Scientist: The target is a DUF2594 domain-containing protein from Enterobacterales.

Target sequence: MNHVEFPTEKKPESLAREVTCLKMMITCILQSMSQVDAGKAILNMERYLSSLENTADSEVFISTLKQIKAGYLQ

Starting nanobody, numbered sequentially: QVQLQESGGGLVQAGGSLRLSCATSTHISSIYAMAWFRQAPGKEREFVAVLLPKFGVTDYANSVKNRFTISRDNAKNTVYLQMNSLKPEDTAVYYCAALTDFTASVTDERKYNWGQGTQVTVSS

Colleague: All structures and binding outcomes here are computed predictions, not measurements.

Scientist: What does changing the binder's Thr107 to Val, in CDR3, do to affinity?

Colleague: Predicted affinity decreases. Threonine rests against the target's Arg47 and Ser50, whereas valine, similar in size but lacking the hydroxyl, only grazes them and Glu46. The starting design remains our template, the best so far.

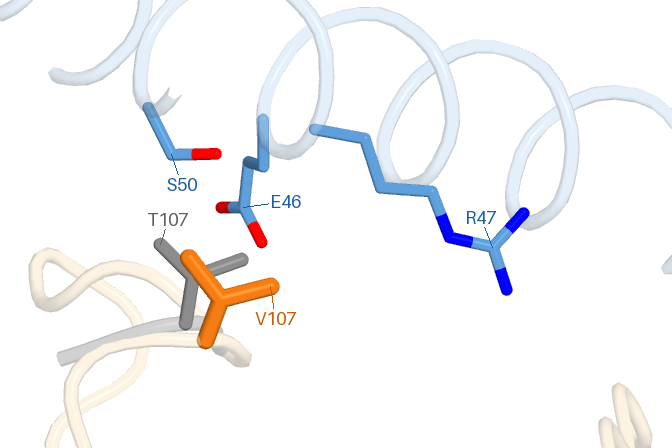
Thr107 to Val, with the old side chain gray, the new one orange, and target Glu46, Arg47 and Ser50 blue. Only one of the repeated predictions is pictured each time, with dashes for its possible hydrogen bonds; the text follows the consensus of the predictions, so the two can differ.

Scientist: Suppose we introduce Tyr32 to Lys in CDR1 and Phe102 to Tyr in CDR3. What happens to binding?

Colleague: It is predicted to weaken greatly. In the template, Tyr32 hydrogen-bonds to target Glu46 and Lys69, while Phe102 lies against target Leu73. The candidate has no reliable placement, and neither substitution can be blamed individually.

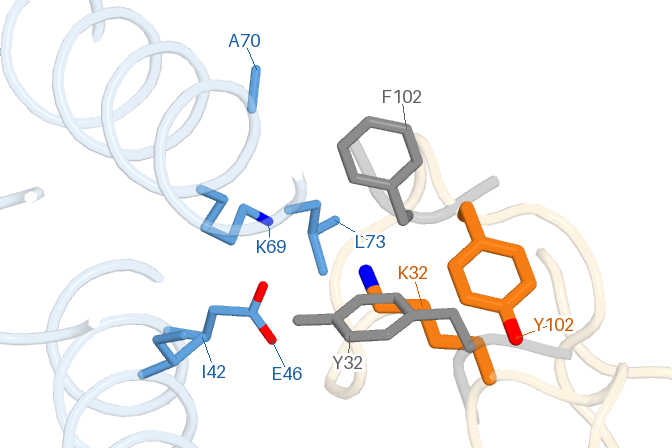
Tyr32 to Lys and Phe102 to Tyr, with target Glu46, Lys69 and Leu73.

Scientist: With Leu99 to Ile and Thr103 to Ile, both in CDR3, does the binder lose grip?

Colleague: No, its predicted grip tightens, and this becomes the template. Position 99 makes no lasting contact either way. Position 103 shifts from target Lys66 to Ala70, a plausible partner for nonpolar isoleucine, and binder Ser105 now meets target Glu46. Either substitution could be responsible.

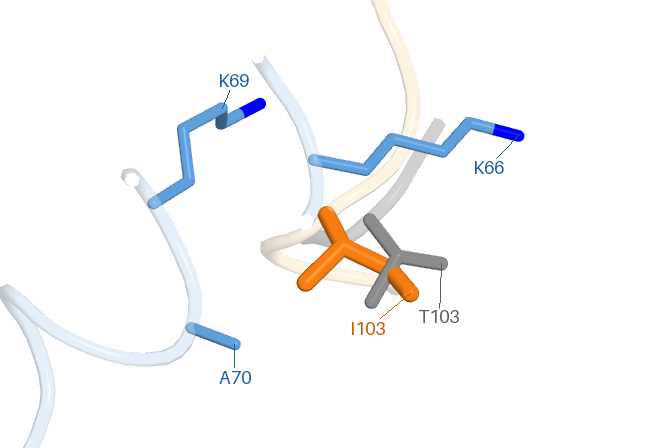
Thr103 to Ile, with target Lys66, Lys69 and Ala70.

Scientist: How does a candidate with Val106 to His and Thr107 to Ala in CDR3 stack up against the template?

Colleague: Roughly level in predicted binding, so neither is kept. Histidine reaches target Ile62, giving up valine's contact with Leu43 and backbone hydrogen bond to Glu46, while alanine hardly reaches the target. Binder Ala104 loses its backbone bond to target Lys69, but gains elsewhere, such as binder Ile103 against target Leu73, may compensate.

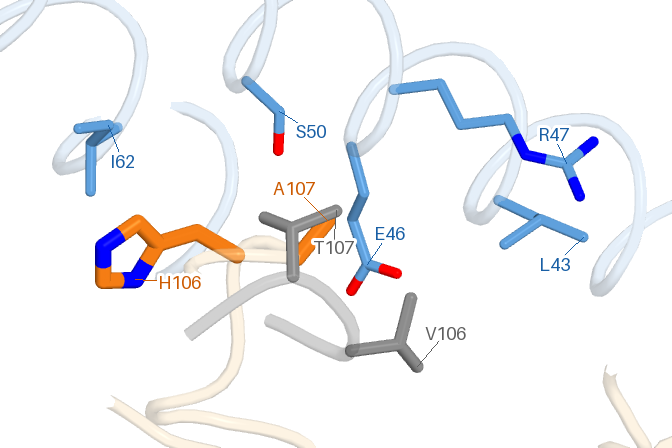
Val106 to His and Thr107 to Ala, with target Leu43, Glu46, Ser50 and Ile62.

Scientist: Evaluate the effect of Ser105 to Thr, in the same loop.

Colleague: There is no discernible effect on computed affinity, and the template stands. Both small side chains sit against target Glu46. Binder Val50 and Leu52 pick up target Leu43, while binder Thr107 loses target Arg47.

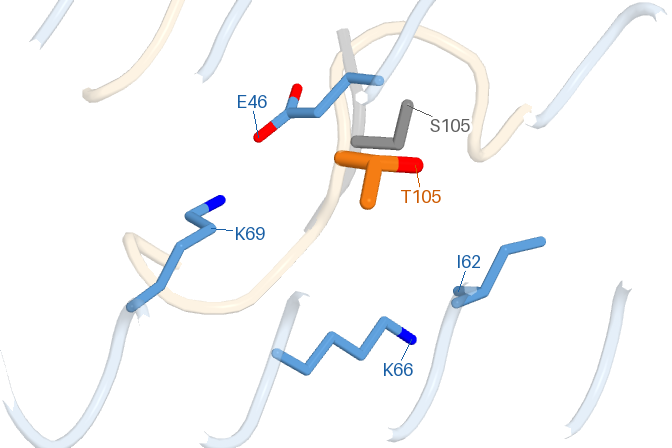
Ser105 to Thr, with target Glu46, Ile62, Lys66 and Lys69.

Scientist: Suppose we change the neighboring Ala104 to Asp.

Colleague: Binding is expected to improve, and the template takes on Asp104. The contacts don't explain why, since both residues make the same backbone hydrogen bond to target Lys69. The negative charge may suit the lysines on this part of the target, but no salt bridge appears.

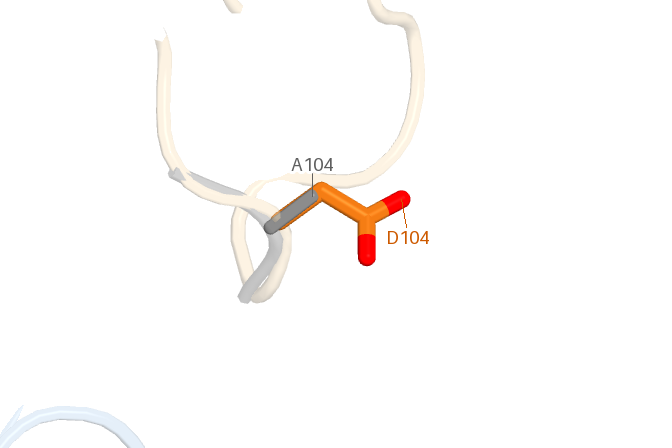
Ala104 to Asp, with no target residue close enough to draw.

Scientist: Would Ile103 to Phe together with Thr107 to Val loosen the binder's grip?

Colleague: No, its modelled grip stays about the same, and the pair is set aside. Ile103 by now touches target Lys66, Lys69 and Ala70, and the larger ring adds Leu73. Valine trades target Ser50 for Glu46. Since valine alone fares worse in the starting design, a gain and a loss may be cancelling.

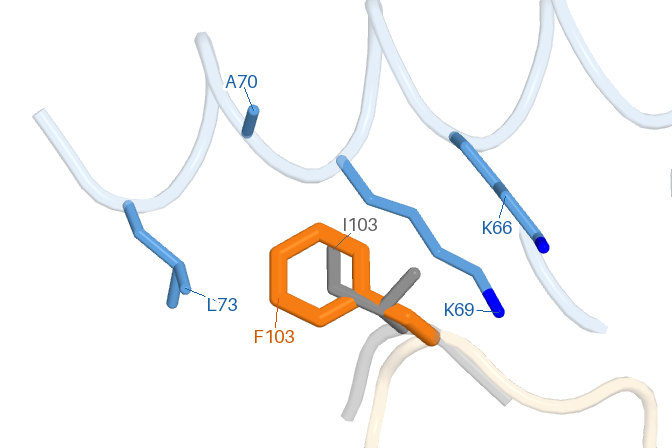
Ile103 to Phe, with target Lys66, Lys69, Ala70 and Leu73.

Scientist: How does Ile103 to Phe paired with Ser105 to Phe compare with the template?

Colleague: It is ahead on predicted binding and becomes the new template. Phe103 again adds target Leu73. Where serine meets only target Glu46, Phe105 also reaches Leu49, Ile62 and Leu65, a nonpolar patch suited to an aromatic ring. Binder Thr107 gains a hydrogen bond to target Ser50 too. Covering that patch plausibly helps, though the gain may need both rings.

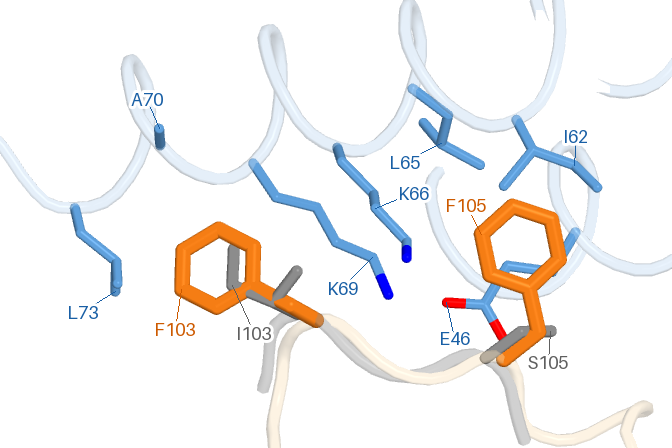
Ile103 to Phe and Ser105 to Phe, with target Glu46, Ile62, Leu65, Lys69 and Leu73.

Scientist: What is the effect of Phe55 to Tyr, in CDR2?

Colleague: Predicted affinity falls sharply. Phe55 nestles against target Gln35, Gly39, Ile42 and Tyr72, and with tyrosine no convincing complex emerges. Glycine lets a ring lie close to a helix, perhaps leaving no room for an added hydroxyl.

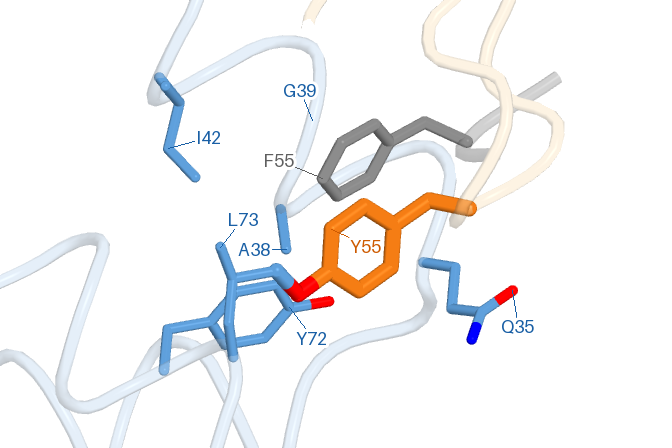
Phe55 to Tyr, with target Gln35, Gly39, Ile42 and Tyr72.

Scientist: Suppose the binder takes Tyr32 to Phe and Asp104 to Asn. What happens?

Colleague: Binding is expected to be far weaker, and the binder's position becomes uncertain. One substitution removes the hydroxyl that can bond to target Glu46. The other removes the charge from a residue whose backbone holds target Lys69. Either loss could matter.

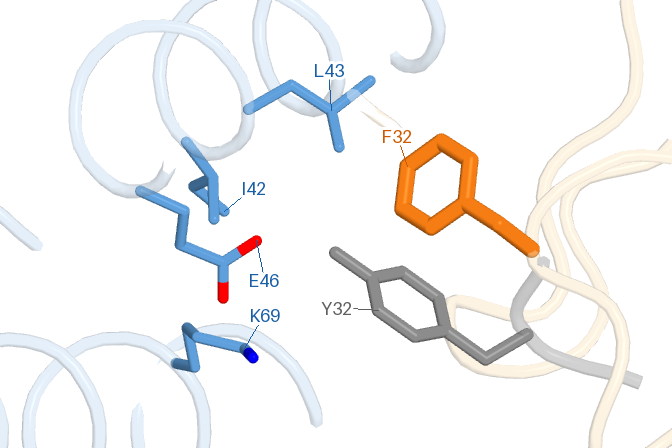
Tyr32 to Phe, with target Ile42, Leu43, Glu46 and Lys69.

Scientist: With Val50 to Trp in CDR2 and Phe105 to Lys in CDR3, does it lose grip?

Colleague: Yes, its predicted grip loosens. Tryptophan settles onto target Leu43 and Arg47, which valine only brushes. Lysine keeps target Glu46 and Leu49 but loses Ile62 and Leu65, and binder Val106 comes off target Leu43. A charge may suit the nonpolar patch poorly, or the bulky tryptophan may disturb its neighbors.

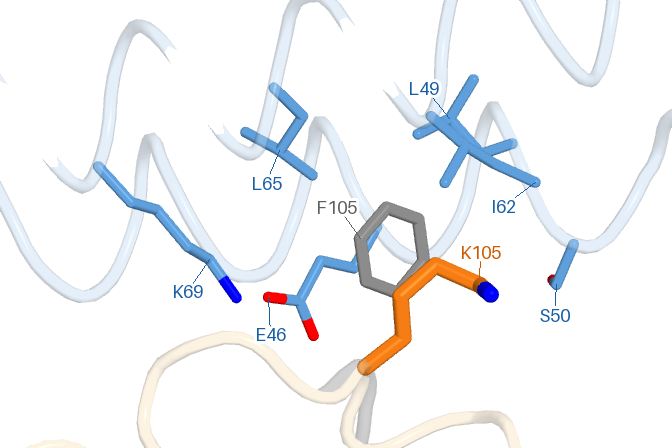
Phe105 to Lys, with target Glu46, Leu49, Ile62 and Leu65.

Scientist: How does the binder with Thr107 to Asp stack up?

Colleague: Far behind the template, as predicted. Threonine lies against target Arg47 and hydrogen-bonds to Ser50, but aspartate ends up at Leu73, suggesting a shifted binding mode. Binder Phe55 also loses target Gln35, and binder Phe105 loses target Leu49. A nearby arginine does not guarantee an acid a salt bridge.

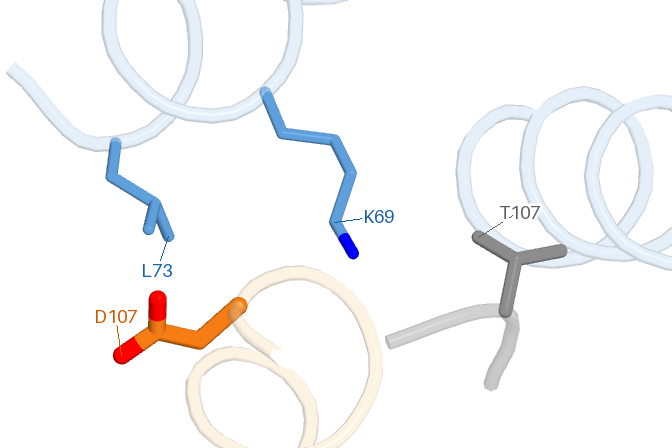
Thr107 to Asp, with the old binder laid onto the new pose beside target Lys69 and Leu73.

Scientist: Evaluate Phe55 to Leu, back in CDR2.

Colleague: Computed affinity drops steeply, with no dependable bound arrangement. Leucine is nonpolar but smaller and branched. Taken with the tyrosine result, this suggests the surface around target Gly39 and Ile42 prefers a flat, unsubstituted ring.

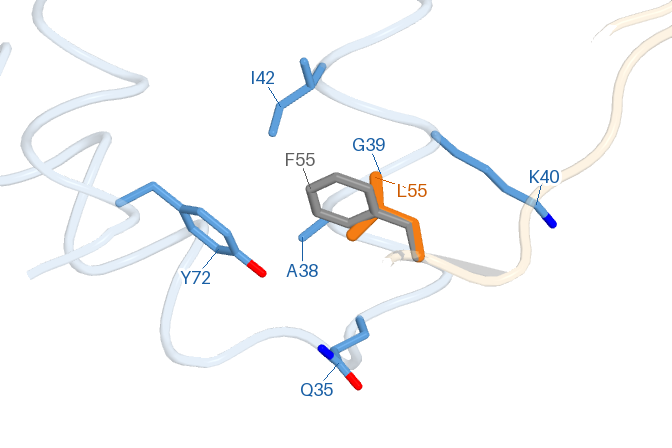
Phe55 to Leu, laid onto the template's pose beside target Gln35, Gly39, Ile42 and Tyr72.

Scientist: Suppose we change the binder's Thr107 to Ser.

Colleague: Binding is predicted to weaken greatly, and the candidate cannot be placed with confidence. Serine retains a hydroxyl that could bond to target Ser50, but lacks threonine's methyl group. The contacts don't explain so large a loss, especially as alanine is tolerated alongside His106 in an earlier template.

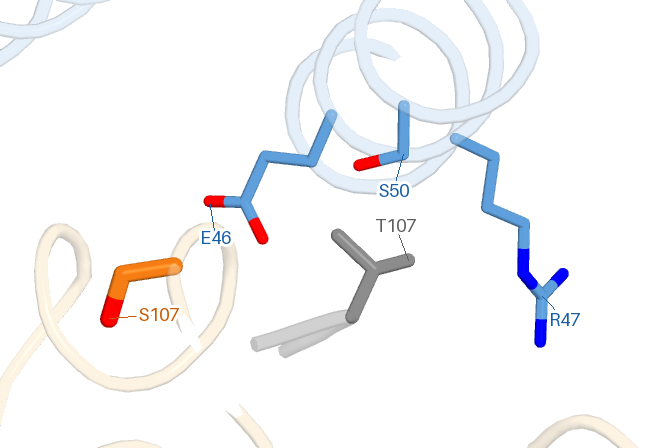
Thr107 to Ser, laid onto the template's pose beside target Glu46, Arg47 and Ser50.

Scientist: Would Phe103 to Thr with Phe105 to Leu cost the binder grip?

Colleague: Yes, its modelled grip loosens. Thr103 keeps only target Ala70. Leu105 holds target Glu46 and Ile62 and adds Lys66, but loses Leu49 and Leu65. The hydrogen bond from binder Thr107 to target Ser50 also goes. Together, the smaller side chains seem to cover too little nonpolar surface.

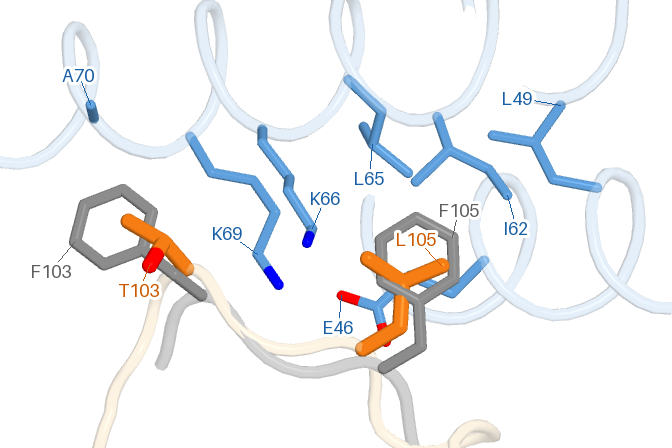
Phe103 to Thr and Phe105 to Leu, with target Leu49, Ile62, Leu65, Lys66 and Ala70.

Scientist: Where does Phe102 to Pro, in CDR3, stand against the template?

Colleague: Far behind in predicted binding. Phe102 fits against target Ile42, Lys69, Tyr72 and Leu73. Proline retains only the Leu73 contact and the backbone hydrogen bond to Lys69, and binder Phe103 slips off target Lys66 and Leu73. Losing the ring probably matters, and proline may also reshape the loop.

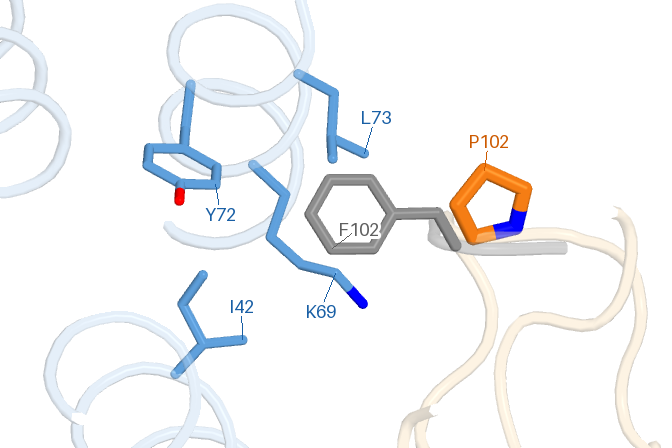
Phe102 to Pro, with target Ile42, Lys69, Tyr72 and Leu73.

Scientist: What does Phe102 to Leu do to the binder's affinity?

Colleague: Predicted affinity decreases greatly, and no trustworthy pose emerges. Leucine lacks proline's backbone constraint yet also fares badly, which suggests that the site between target Ile42 and Tyr72 needs the ring's size and shape.

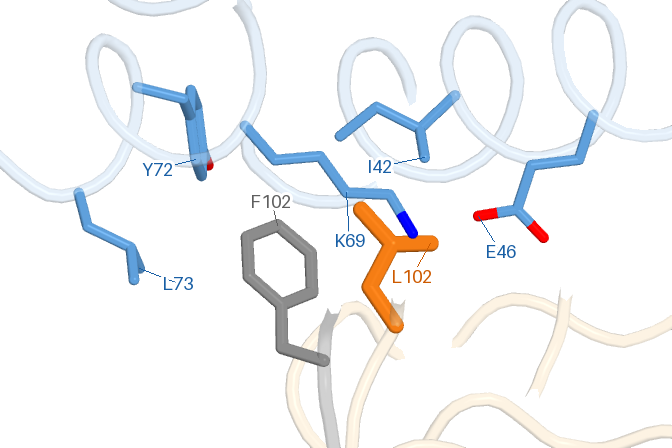
Phe102 to Leu, laid onto the template's pose beside target Ile42, Lys69, Tyr72 and Leu73.

Scientist: Which design is best overall?

Colleague: The current template, which differs from the start by Leu99 to Ile, Thr103 to Phe, Ala104 to Asp and Ser105 to Phe. Its predicted binding is far better, and its interface is modelled with confidence.

Final sequence: QVQLQESGGGLVQAGGSLRLSCATSTHISSIYAMAWFRQAPGKEREFVAVLLPKFGVTDYANSVKNRFTISRDNAKNTVYLQMNSLKPEDTAVYYCAAITDFFDFVTDERKYNWGQGTQVTVSS

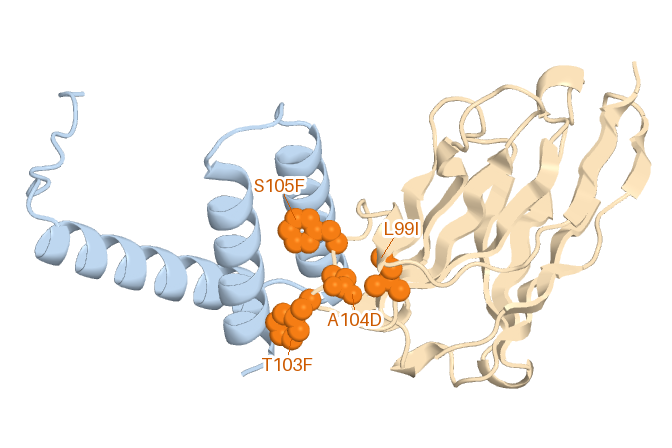
The final complex, with the target pale blue, the binder pale orange and side chains that differ from the start as orange spheres.

Scientist: So what does this target want from a binder?

Colleague: The predictions favor aromatic rings spread over its helices. Binder Phe55 covers target Gly39 and Ile42, and binder Phe102 meets target Tyr72 and Leu73. Binder Phe103 and Phe105 are favored as a pair, the first by target Ala70 and Leu73, the second on target Leu49, Ile62 and Leu65. Smaller nonpolar contacts come from binder Val57 on target Val36 and binder Val106 on target Leu43.

Around these, the favored design keeps polar links from binder to target: Tyr32 to Glu46, a salt bridge from Asp59 to Arg47, the Asp104 backbone to Lys69, and Thr107 to Ser50. The predictions argue against leucine or tyrosine at binder position 55, leucine or proline at 102, and serine, aspartate or valine at 107. Replacing the binder's Tyr32 or Phe105 also looks unfavorable, though that evidence comes only from paired substitutions. On this surface, even a chemically conservative substitution can carry a large predicted cost.